Designing an antibody against a phosphatase-like domain

How can an antibody match a surface where acids and bases lie side by side, among nonpolar patches and exposed backbone? A charge that suits one neighbor may repel the next. This problem arises on the target, a beta-lactamase hydrolase-like protein phosphatase-like domain-containing protein from Saccharospirillaceae. All structures and effects here come from computation, not experiment.

Target: MIQLIKTLLSGEKAMNWTQIAENYWVAPQLNADDIANAANQGIEVIMCNRPDGEEAGQPSAEEMKQLAGEAGLEFVFLPMQGPNFTEDYVATVKQLNADGRRVLAYCRSGNRSSILYNAATNA

Starting antibody Fv: VH: QVHLVQSGSELKKPGASVKVSCKASGYPFTKLVLKWVRQAPGQGLEWMGWIDGGNGDTAYAQGFTGRFVFSLDTSVDTAFLEISSLKTEDTGIYYCATRLRKKGGGKKKGGEVKYVWGRGTLVTVSS VL: QSVLTQPPSASGTPGQSVNISCSGSSSDLRYSVMYWYQQLPGTAPKLLIYRNIQRPSGVPDRFSGSKSDTSASLAISGLRSEDEADYYCATWHYKDARMLFGGGTKLTVL

Modelled complex:
């Protein structure tokens, strides 16, 4: 009770990131605060699996790429229409995973990002 | 302490084969990904690709998809690079390397990243 | 083809500072991170800088990195004779799925 109240009063942001592996998180659309939090949490790579223009007001991949770069994070853009991905996408995730990179991947809900990760680790 | 110990120099003729070894110690081999890097005489570093010590998955950079084969022997915690049909332009130093995190010692969340390199294996291909 | 360009050589005298540049296209560098390696004569490369500015444990703070959209720089202050080595910049090139290395800079300490 007291610990929960202190957390809420500290102004700490709730993060909707789901850890799906030791070094891999998936999330819905990220914003600037998410990028800053990712850097503080030791994330090394931001992966965007969301095509530009899916929703009005959606930050472009280029905008997110700039924010990631300013925070010292690598940015990888692998846009997916539905569950579809290519061998190149799988290869990229395999190499990130092989390097032990701490990755935060996002799309609209995180589901496409999960699909790609599962494809890379089950293949 | 993580160490990568590579096999000794090789002198070969064109058309022969060579197998370079990289033995790991001080870390669970199945958690390592072994990278291979070539350095031709007087030249820079050239990425060749990697092999996963845990499952044997490989990736080869463009230009290394033919005569170059990565393999493992997990019973002795060793990765191998085999080069077949040797050419004189294969002359160089071949390094293995790995990336890992040092547990509990770093200031950043997720530990400190460390790169470990073998000392390299000189392969000389000469007629 | 993606290329990281370094000057082939650099020099300095003990106690001075030297900068080693690494340049590339905006498409290769704007949003990437840079690594720097030192290779002493007859030895394997050693990581000096990762993620543009970070130093691994055991690397003295006289080594520092910086990065812009089209270049990176390794600065070495308080130059010492033991700094005589080859220095490589490197970045991960996701499109080609490989590490891109610069051509290397031979640093001579006079």
């Amino acid at each position: 009770m007291i610990q929960l109240i202190k957390t809420l009063l500290s102004g700490e942001k709730a993060m909707n990131w789901t850890q799906i592996a030791e070094n891999y998180w998936v999330a819905p659309q990220l914003n600037a605060d998410d990028i800053a939090n990712a850097a503080n949490q030791g994330i090394e790579v931001i992966m965007c699996n969301r095509p530009d223009g899916e929703e009005a007001g959606q930050p472009s991949a280029e905008e997110m790429k700039q924010l990631a770069g300013e925070a010292g994070l690598e940015f990888v853009f692998l846009p997916m229409q539905g569950p579809n991905f290519t061998e190149d996408y799988v290869a990229t995730v395999k190499q990130l995973n092989a390097d032990g990179r701490r990755v935060l991947a996002y799309c609209r809900s995180g589901n496409r990002s999960s699909i790609l990760y599962n494809a890379a680790t089950n293949a | 302490q993580v160490h990568l110990v590579q096999s000794g120099s090789e002198l070969k003729k064109p058309g022969a084969s060579v197998k370079v070894s990289c033995k790991a110690s001080g870390y669970p081999f199945t958690k390592l990904v072994l990278k291979w890097v070539r350095q031709a005489p007087g030249q820079g570093l050239e990425w060749m690709g990697w092999i996963d010590g845990g499952n044997g998955d490989t990736a080869y950079a463009q230009g290394f998809t033919g005569r170059f084969v990565f393999s493992l022997d997990t019973s002795v915690d060793t990765a191998f690079l085999e080069i077949s049909s040797l050419k004189t332009e294969d002359t160089g130093i071949y390094y293995c390397a790995t990336r890992l995190r040092k547990k509990g010692g770093g200031k950043k969340k997720g530990g400190e990243v460390k790169y470990v390199w073998g000392r390299g294996t000189l392969v000389t291909v000469s007629s | 083809q993606s290329v990281l360009t370094q000057p082939p050589s650099a020099s300095g005298t003990p106690g001075q500072s030297v900068n080693i540049s690494c340049s590339g296209s905006s498409s290769d560098l704007r949003y990437s991170v840079m690594y720097w390696y030192q290779q002493l004569p007859g030895t394997a490369p050693k990581l000096l800088i990762y993620r543009n500015i970070q130093r691994p444990s055991g690397v003295p703070d006289r080594f520092s990195g910086s990065k812009s959209d089209t270049s990176a720089s390794l600065a070495i202050s308080g130059l010492r004779s033991e700094d005589e080595a080859d220095y490589y910049c490197a970045t991960w090139h996701y499109k080609d799925a490989r590490m891109l290395f610069g051509g290397g800079t031979k640093l001579t300490v006079l």

Numbering is sequential along each chain. Antibody residues are marked heavy or light; all others are the target's. Each variant is compared with the reference, the best design so far.

1. What follows from heavy p.Lys108Asn with light p.Tyr31His and p.Trp92His? Heavy Lys108, in CDR-H3, has no lasting partner; light Tyr31 (CDR-L1) rests on Lys65, and light Trp92 (CDR-L3) on Gln95. Result: The variant is predicted to bind more tightly and becomes the reference. In a shifted pose, heavy Asn108 hydrogen-bonds to the Ala39 backbone, light His31 adds Gln66, and light His92 hydrogen-bonds to target Glu74 and Arg101. These polar pairings may help, though no replacement is isolated.

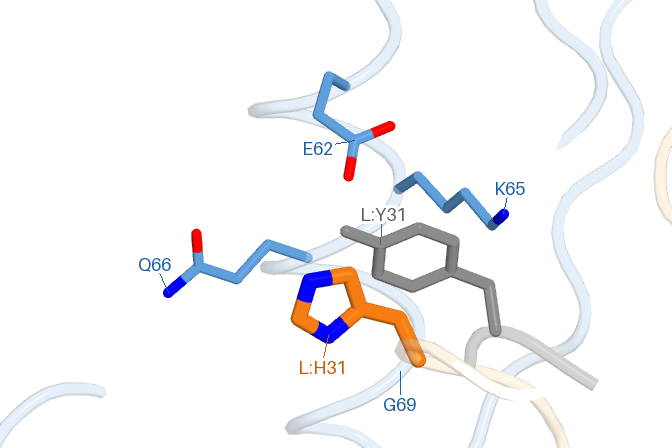
Light p.Tyr31His near Glu62, Lys65 and Gln66, with the old side chain gray, the new orange and target residues blue. Here and below, any dashes link polar atoms that lie close in one sampled model; only those that persist from model to model count as bonds in the text.

2. How do heavy p.Arg101Tyr, heavy p.Asn108Lys and light p.Val33Ile fare? Heavy Arg101 (CDR-H3) bonds to Glu44 and the Gly100 backbone, heavy Asn108 to the Ala39 backbone; light Val33 (CDR-L1) covers Gly72 through Glu74. Result: The calculation strongly disfavors them. Heavy Tyr101 merely leans on Arg102, heavy Lys108 loses contact, and light Ile33 keeps valine's partners. The lost salt bridge and hydrogen bonds probably matter.

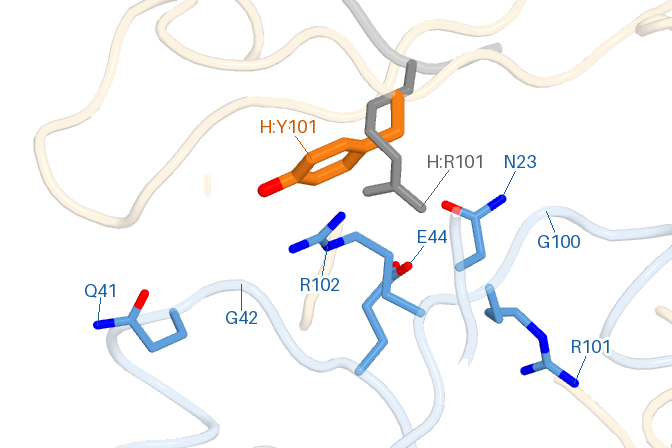
Heavy p.Arg101Tyr near Glu44, Gly100 and Arg102.

3. What about heavy p.Arg99Asn with light p.Tyr94Phe and p.Ala97Leu? Heavy Arg99 (CDR-H3) pairs with Glu44 and the Asp99 and Gly100 backbone. In CDR-L3, light Tyr94 meets Lys65 and the Phe77 backbone, and light Ala97 touches Leu96. Result: A much weaker binder is expected. No reliable pose emerges; asparagine's inability to form the salt bridge is one possible cause.

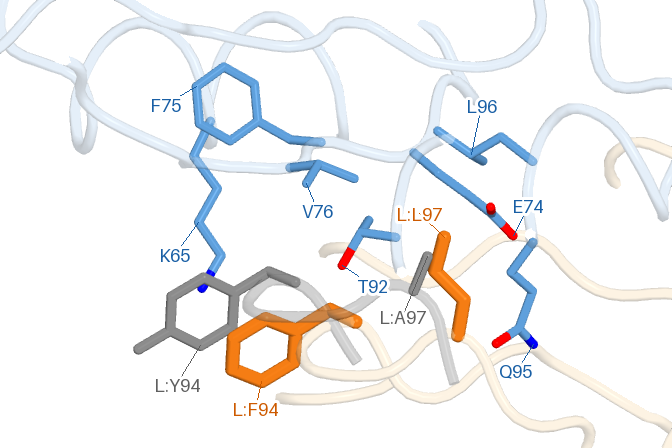
Light p.Ala97Leu and p.Tyr94Phe near Val76, Gln95 and Leu96.

4. What happens with heavy p.Trp50Asn and p.Asn108Ser? Heavy Trp50 (CDR-H2) spans Lys94, Gln95 and Ala98, hydrogen-bonding to Gln95; heavy Asn108 contacts Ala39, Asn40 and Gly42. Result: The pair is predicted to destabilize the complex severely. The antibody cannot be placed confidently, perhaps because asparagine lacks the broad indole surface that covers this helix.

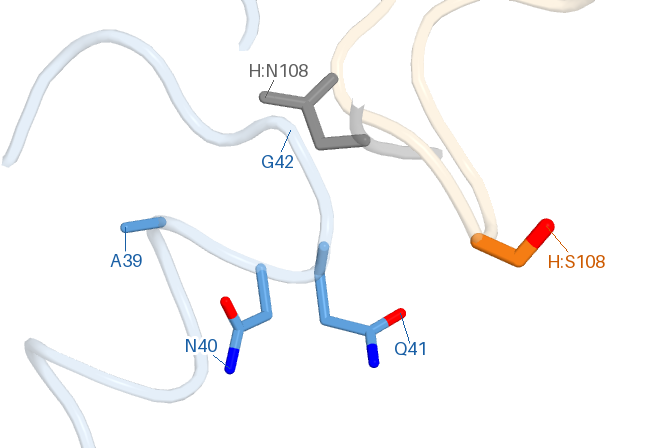
Heavy p.Asn108Ser, laid onto the earlier pose, near Ala39, Asn40 and Gly42.

5. How does CDR-L1 respond to light p.Arg30Tyr and p.His31Tyr? Light Arg30 forms a salt bridge with Glu62 and a backbone hydrogen bond to Lys65; light His31 lies against Lys65 and Gln66. Result: The calculation favors this variant, now the reference. Light Tyr30 only grazes Lys65, while light Tyr31 adds a hydrogen bond to Gln66. That bond may help, and the Glu62 bridge appears dispensable.

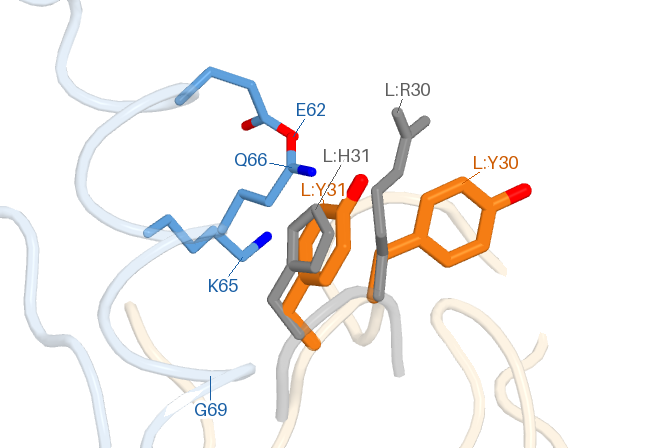
Light p.His31Tyr and p.Arg30Tyr near Glu62, Lys65 and Gln66.

6. What do heavy p.Arg99Thr and light p.Asp96Glu do? Heavy Arg99 contacts target Glu44, Asp99 and Arg101; light Asp96 (CDR-L3) brushes Thr92 and Gln95. Result: Binding is predicted to be far weaker. The pose is uncertain, but short, neutral threonine is unlikely to substitute for arginine at Glu44.

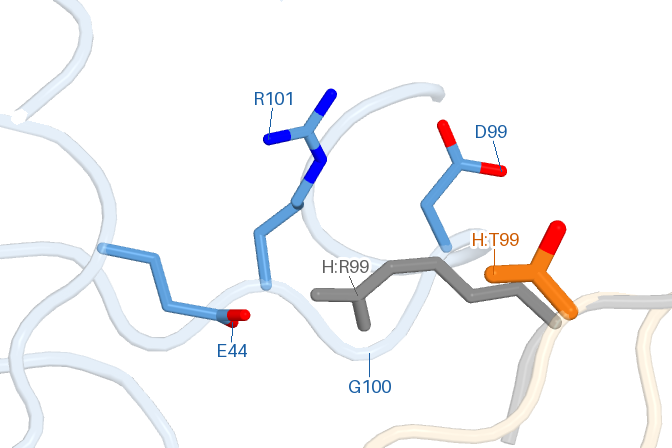
Heavy p.Arg99Thr near target Glu44, Asp99 and Arg101.

7. What comes of heavy p.Asn108Asp with light p.Tyr30Arg and p.Tyr31Thr? Heavy Asn108 touches Asn40 and Gly42, light Tyr30 skims Lys65, and light Tyr31 contacts Lys65 and hydrogen-bonds to Gln66. Result: This is expected to be a far weaker binder. Heavy Asp108 keeps only Gly42 and light Thr31 only Lys65; light Arg30 meets Gln66 without regaining Glu62. Lost hydrogen bonds to Gln66, Gly72 and Phe77 may contribute.

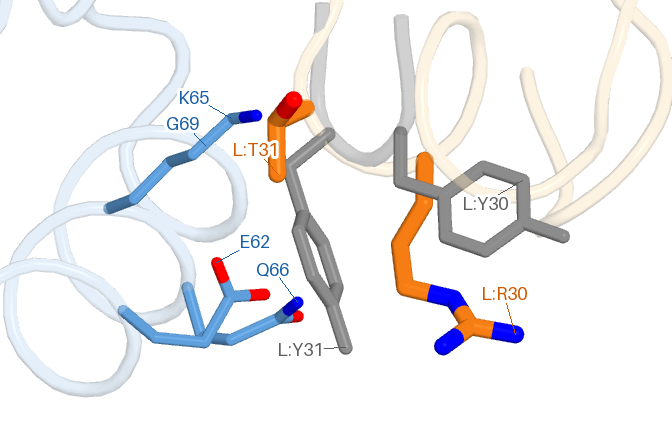
Light p.Tyr31Thr and p.Tyr30Arg near Glu62, Lys65 and Gln66.

8. How does heavy p.Asp57Ser combine with light p.His92Asp and p.Tyr94Phe? Heavy Asp57 (CDR-H2) grazes Lys94, light His92 contacts target Glu74 and Arg101, and light Tyr94 lies along Phe77. Result: The combination is heavily disfavored by the calculation. The pose shifts, heavy Ser57 loses contact, and light Phe94 moves to Val76, Thr92 and Leu96. Light Asp92 bridges to target Arg101 but sits near Glu74, whose repulsion may offset the gain.

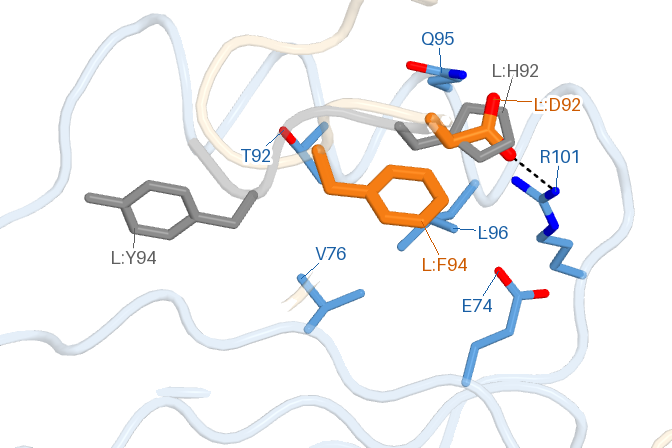
Light p.Tyr94Phe and p.His92Asp near target Glu74, Val76 and Arg101, with the old binder laid onto the new pose.

9. What does light p.Tyr30Glu do alone? The tyrosine makes only glancing contact with Lys65. Result: The variant is predicted to bind more weakly. Light Glu30 brings a negative charge near Glu62, so repulsion is the likely reason; light Tyr94 also loses its packing against Phe77.

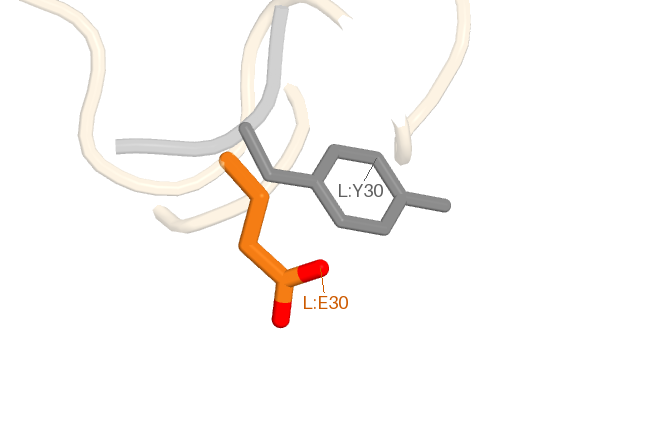
Light p.Tyr30Glu, with no target residue close enough to draw.

10. What about heavy p.Arg99Leu with light p.Tyr30His and p.Tyr31Gln? Heavy Arg99 bonds to Glu44 and the Asp99 backbone; both tyrosines touch Lys65, and light Tyr31 also bonds to Gln66. Result: Marked destabilization of the complex is predicted. Heavy Leu99 just reaches Asp99, light His30 brushes Lys65 and Gly69, and light Gln31 trades Gln66 for a backbone bond to Phe75. The missing Glu44 bridge is again a suspect.

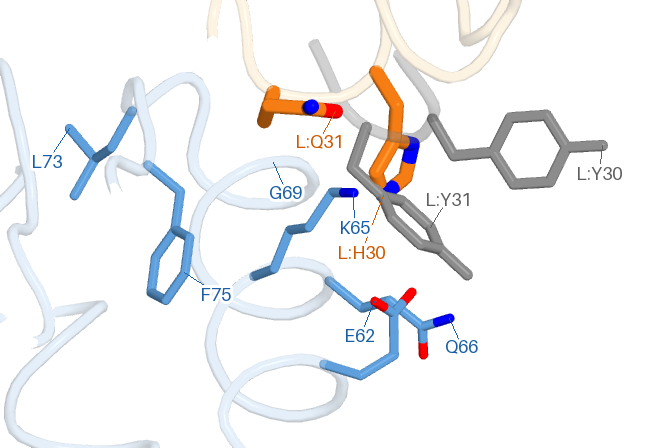
Light p.Tyr31Gln and p.Tyr30His near Lys65, Gln66 and Phe75.

11. How do heavy p.Arg99His and p.Arg101Phe compare with the reference? Both arginines pair with Glu44 and hydrogen-bond to nearby target backbone. Result: The calculation strongly disfavors the variant. It finds no dependable pose, plausibly because neither ring supplies a full positive charge for Glu44.

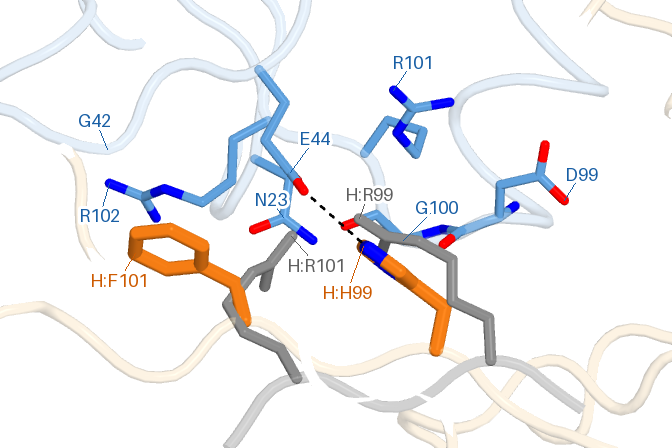
Heavy p.Arg99His and p.Arg101Phe near Glu44, Asp99 and Gly100.

12. What follows from heavy p.Asn108Met with light p.Tyr94Ile and p.Asp96Ser? The old residues touch, respectively, Asn40 and Gly42, Phe77, and, faintly, Thr92 and Gln95. Result: Much weaker binding is expected. Without a trustworthy pose, contacts cannot show which replacement is responsible.

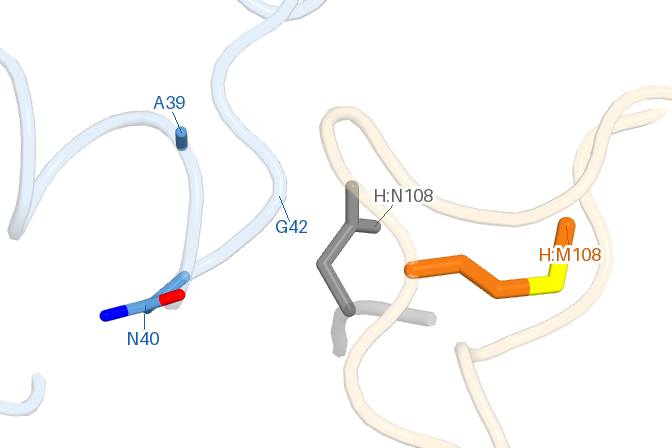
Heavy p.Asn108Met near Ala39, Asn40 and Gly42.

13. What is the effect of light p.Tyr94Val alone? The tyrosine lies against Phe77, and their backbones hydrogen-bond. Result: This replacement is predicted to destabilize the complex greatly. Light Val94 touches only Val76, and some CDR-H3 contacts vanish. Tyrosine probably seats the loop along this strand; even phenylalanine leaves Phe77 in variant 8, though alongside other replacements.

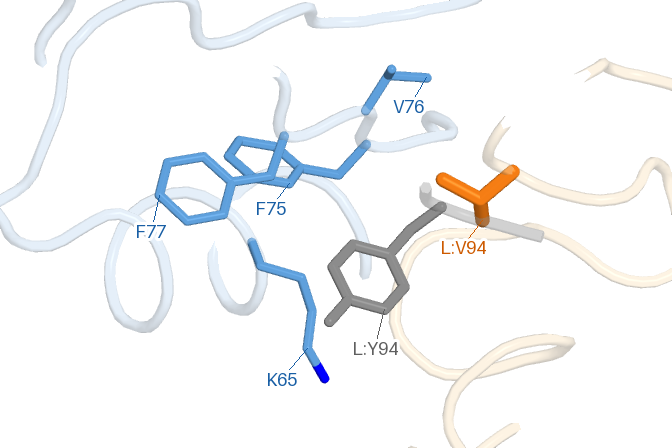
Light p.Tyr94Val near Val76 and Phe77.

14. How do light p.Arg51Pro and p.Asp96Asn fare? Light Arg51 (CDR-L2) hydrogen-bonds to the Gly72 backbone; light Asp96 skims Thr92 and Gln95. Result: The variant is predicted to bind far more weakly. Light Asn96 keeps the same faint contacts, while light Pro51 only brushes Gly72. Proline cannot donate the bond and may distort the loop.

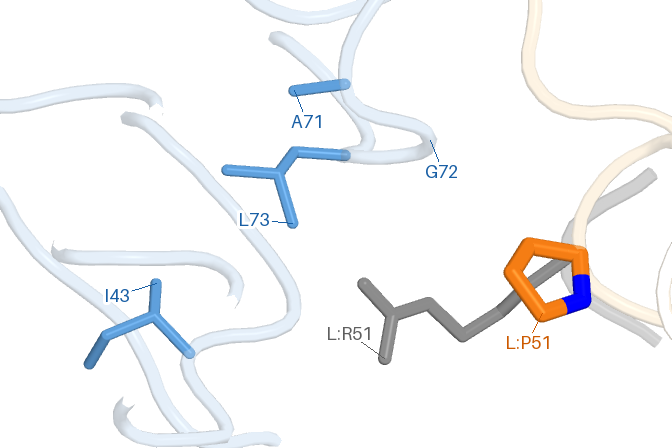
Light p.Arg51Pro near Ala71, Gly72 and Leu73.

15. What does heavy p.Val33Ala do? This CDR-H1 valine rests against Ala98. Result: The variant is expected to be a stronger binder and becomes the reference. Heavy Ala33 keeps that contact, heavy Asp52 also reaches Ala98, and heavy Asp57 forms a salt bridge with Lys94. The smaller side chain may let CDR-H2 approach the helix.

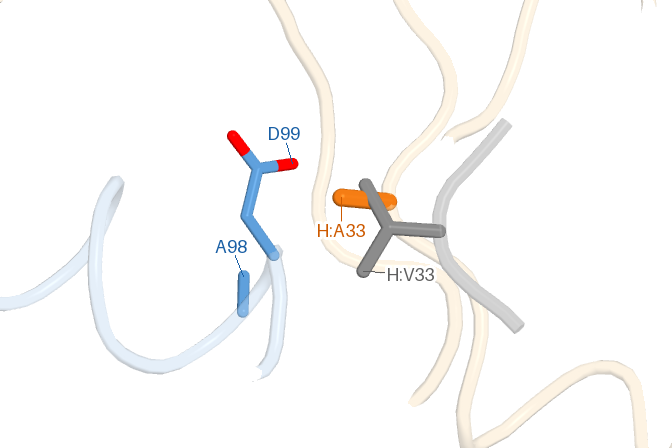
Heavy p.Val33Ala near Ala98 and Asp99.

Variant 15 is the best overall, with a confidently modelled interface and much tighter predicted binding than the start. It carries heavy p.Val33Ala and p.Lys108Asn with light p.Arg30Tyr and p.Trp92His. Light Tyr31 is restored, and heavy Asn108 no longer shows a steady contact.

Final design: VH: QVHLVQSGSELKKPGASVKVSCKASGYPFTKLALKWVRQAPGQGLEWMGWIDGGNGDTAYAQGFTGRFVFSLDTSVDTAFLEISSLKTEDTGIYYCATRLRKKGGGKNKGGEVKYVWGRGTLVTVSS VL: QSVLTQPPSASGTPGQSVNISCSGSSSDLYYSVMYWYQQLPGTAPKLLIYRNIQRPSGVPDRFSGSKSDTSASLAISGLRSEDEADYYCATHHYKDARMLFGGGTKLTVL

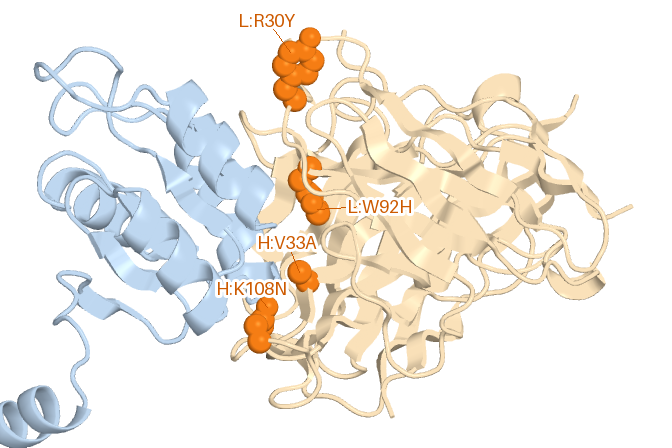
The final complex, with the target pale blue, the binder pale orange and side chains differing from the start as orange spheres.

What does this target want? The predictions favor arginines at heavy 99 and 101, pairing with Glu44 and loop backbone despite nearby target arginines. Along the helix from Lys94 to Asp99, they favor small alanine at heavy 33, broad tryptophan at heavy 50, and complementary charges at heavy Lys35 and Asp57. In the light chain, they favor tyrosines at 31 and 94 against Gln66 and Phe77, a donor such as arginine at 51 for the Gly72 backbone, and histidine at 92 between target Glu74 and Arg101.

They disfavor an acid at light 30 and valine at light 94, each tested alone. Combined replacements also suggest avoiding an acid at light 92, proline at light 51, and loss of heavy Trp50, Arg99 or Arg101.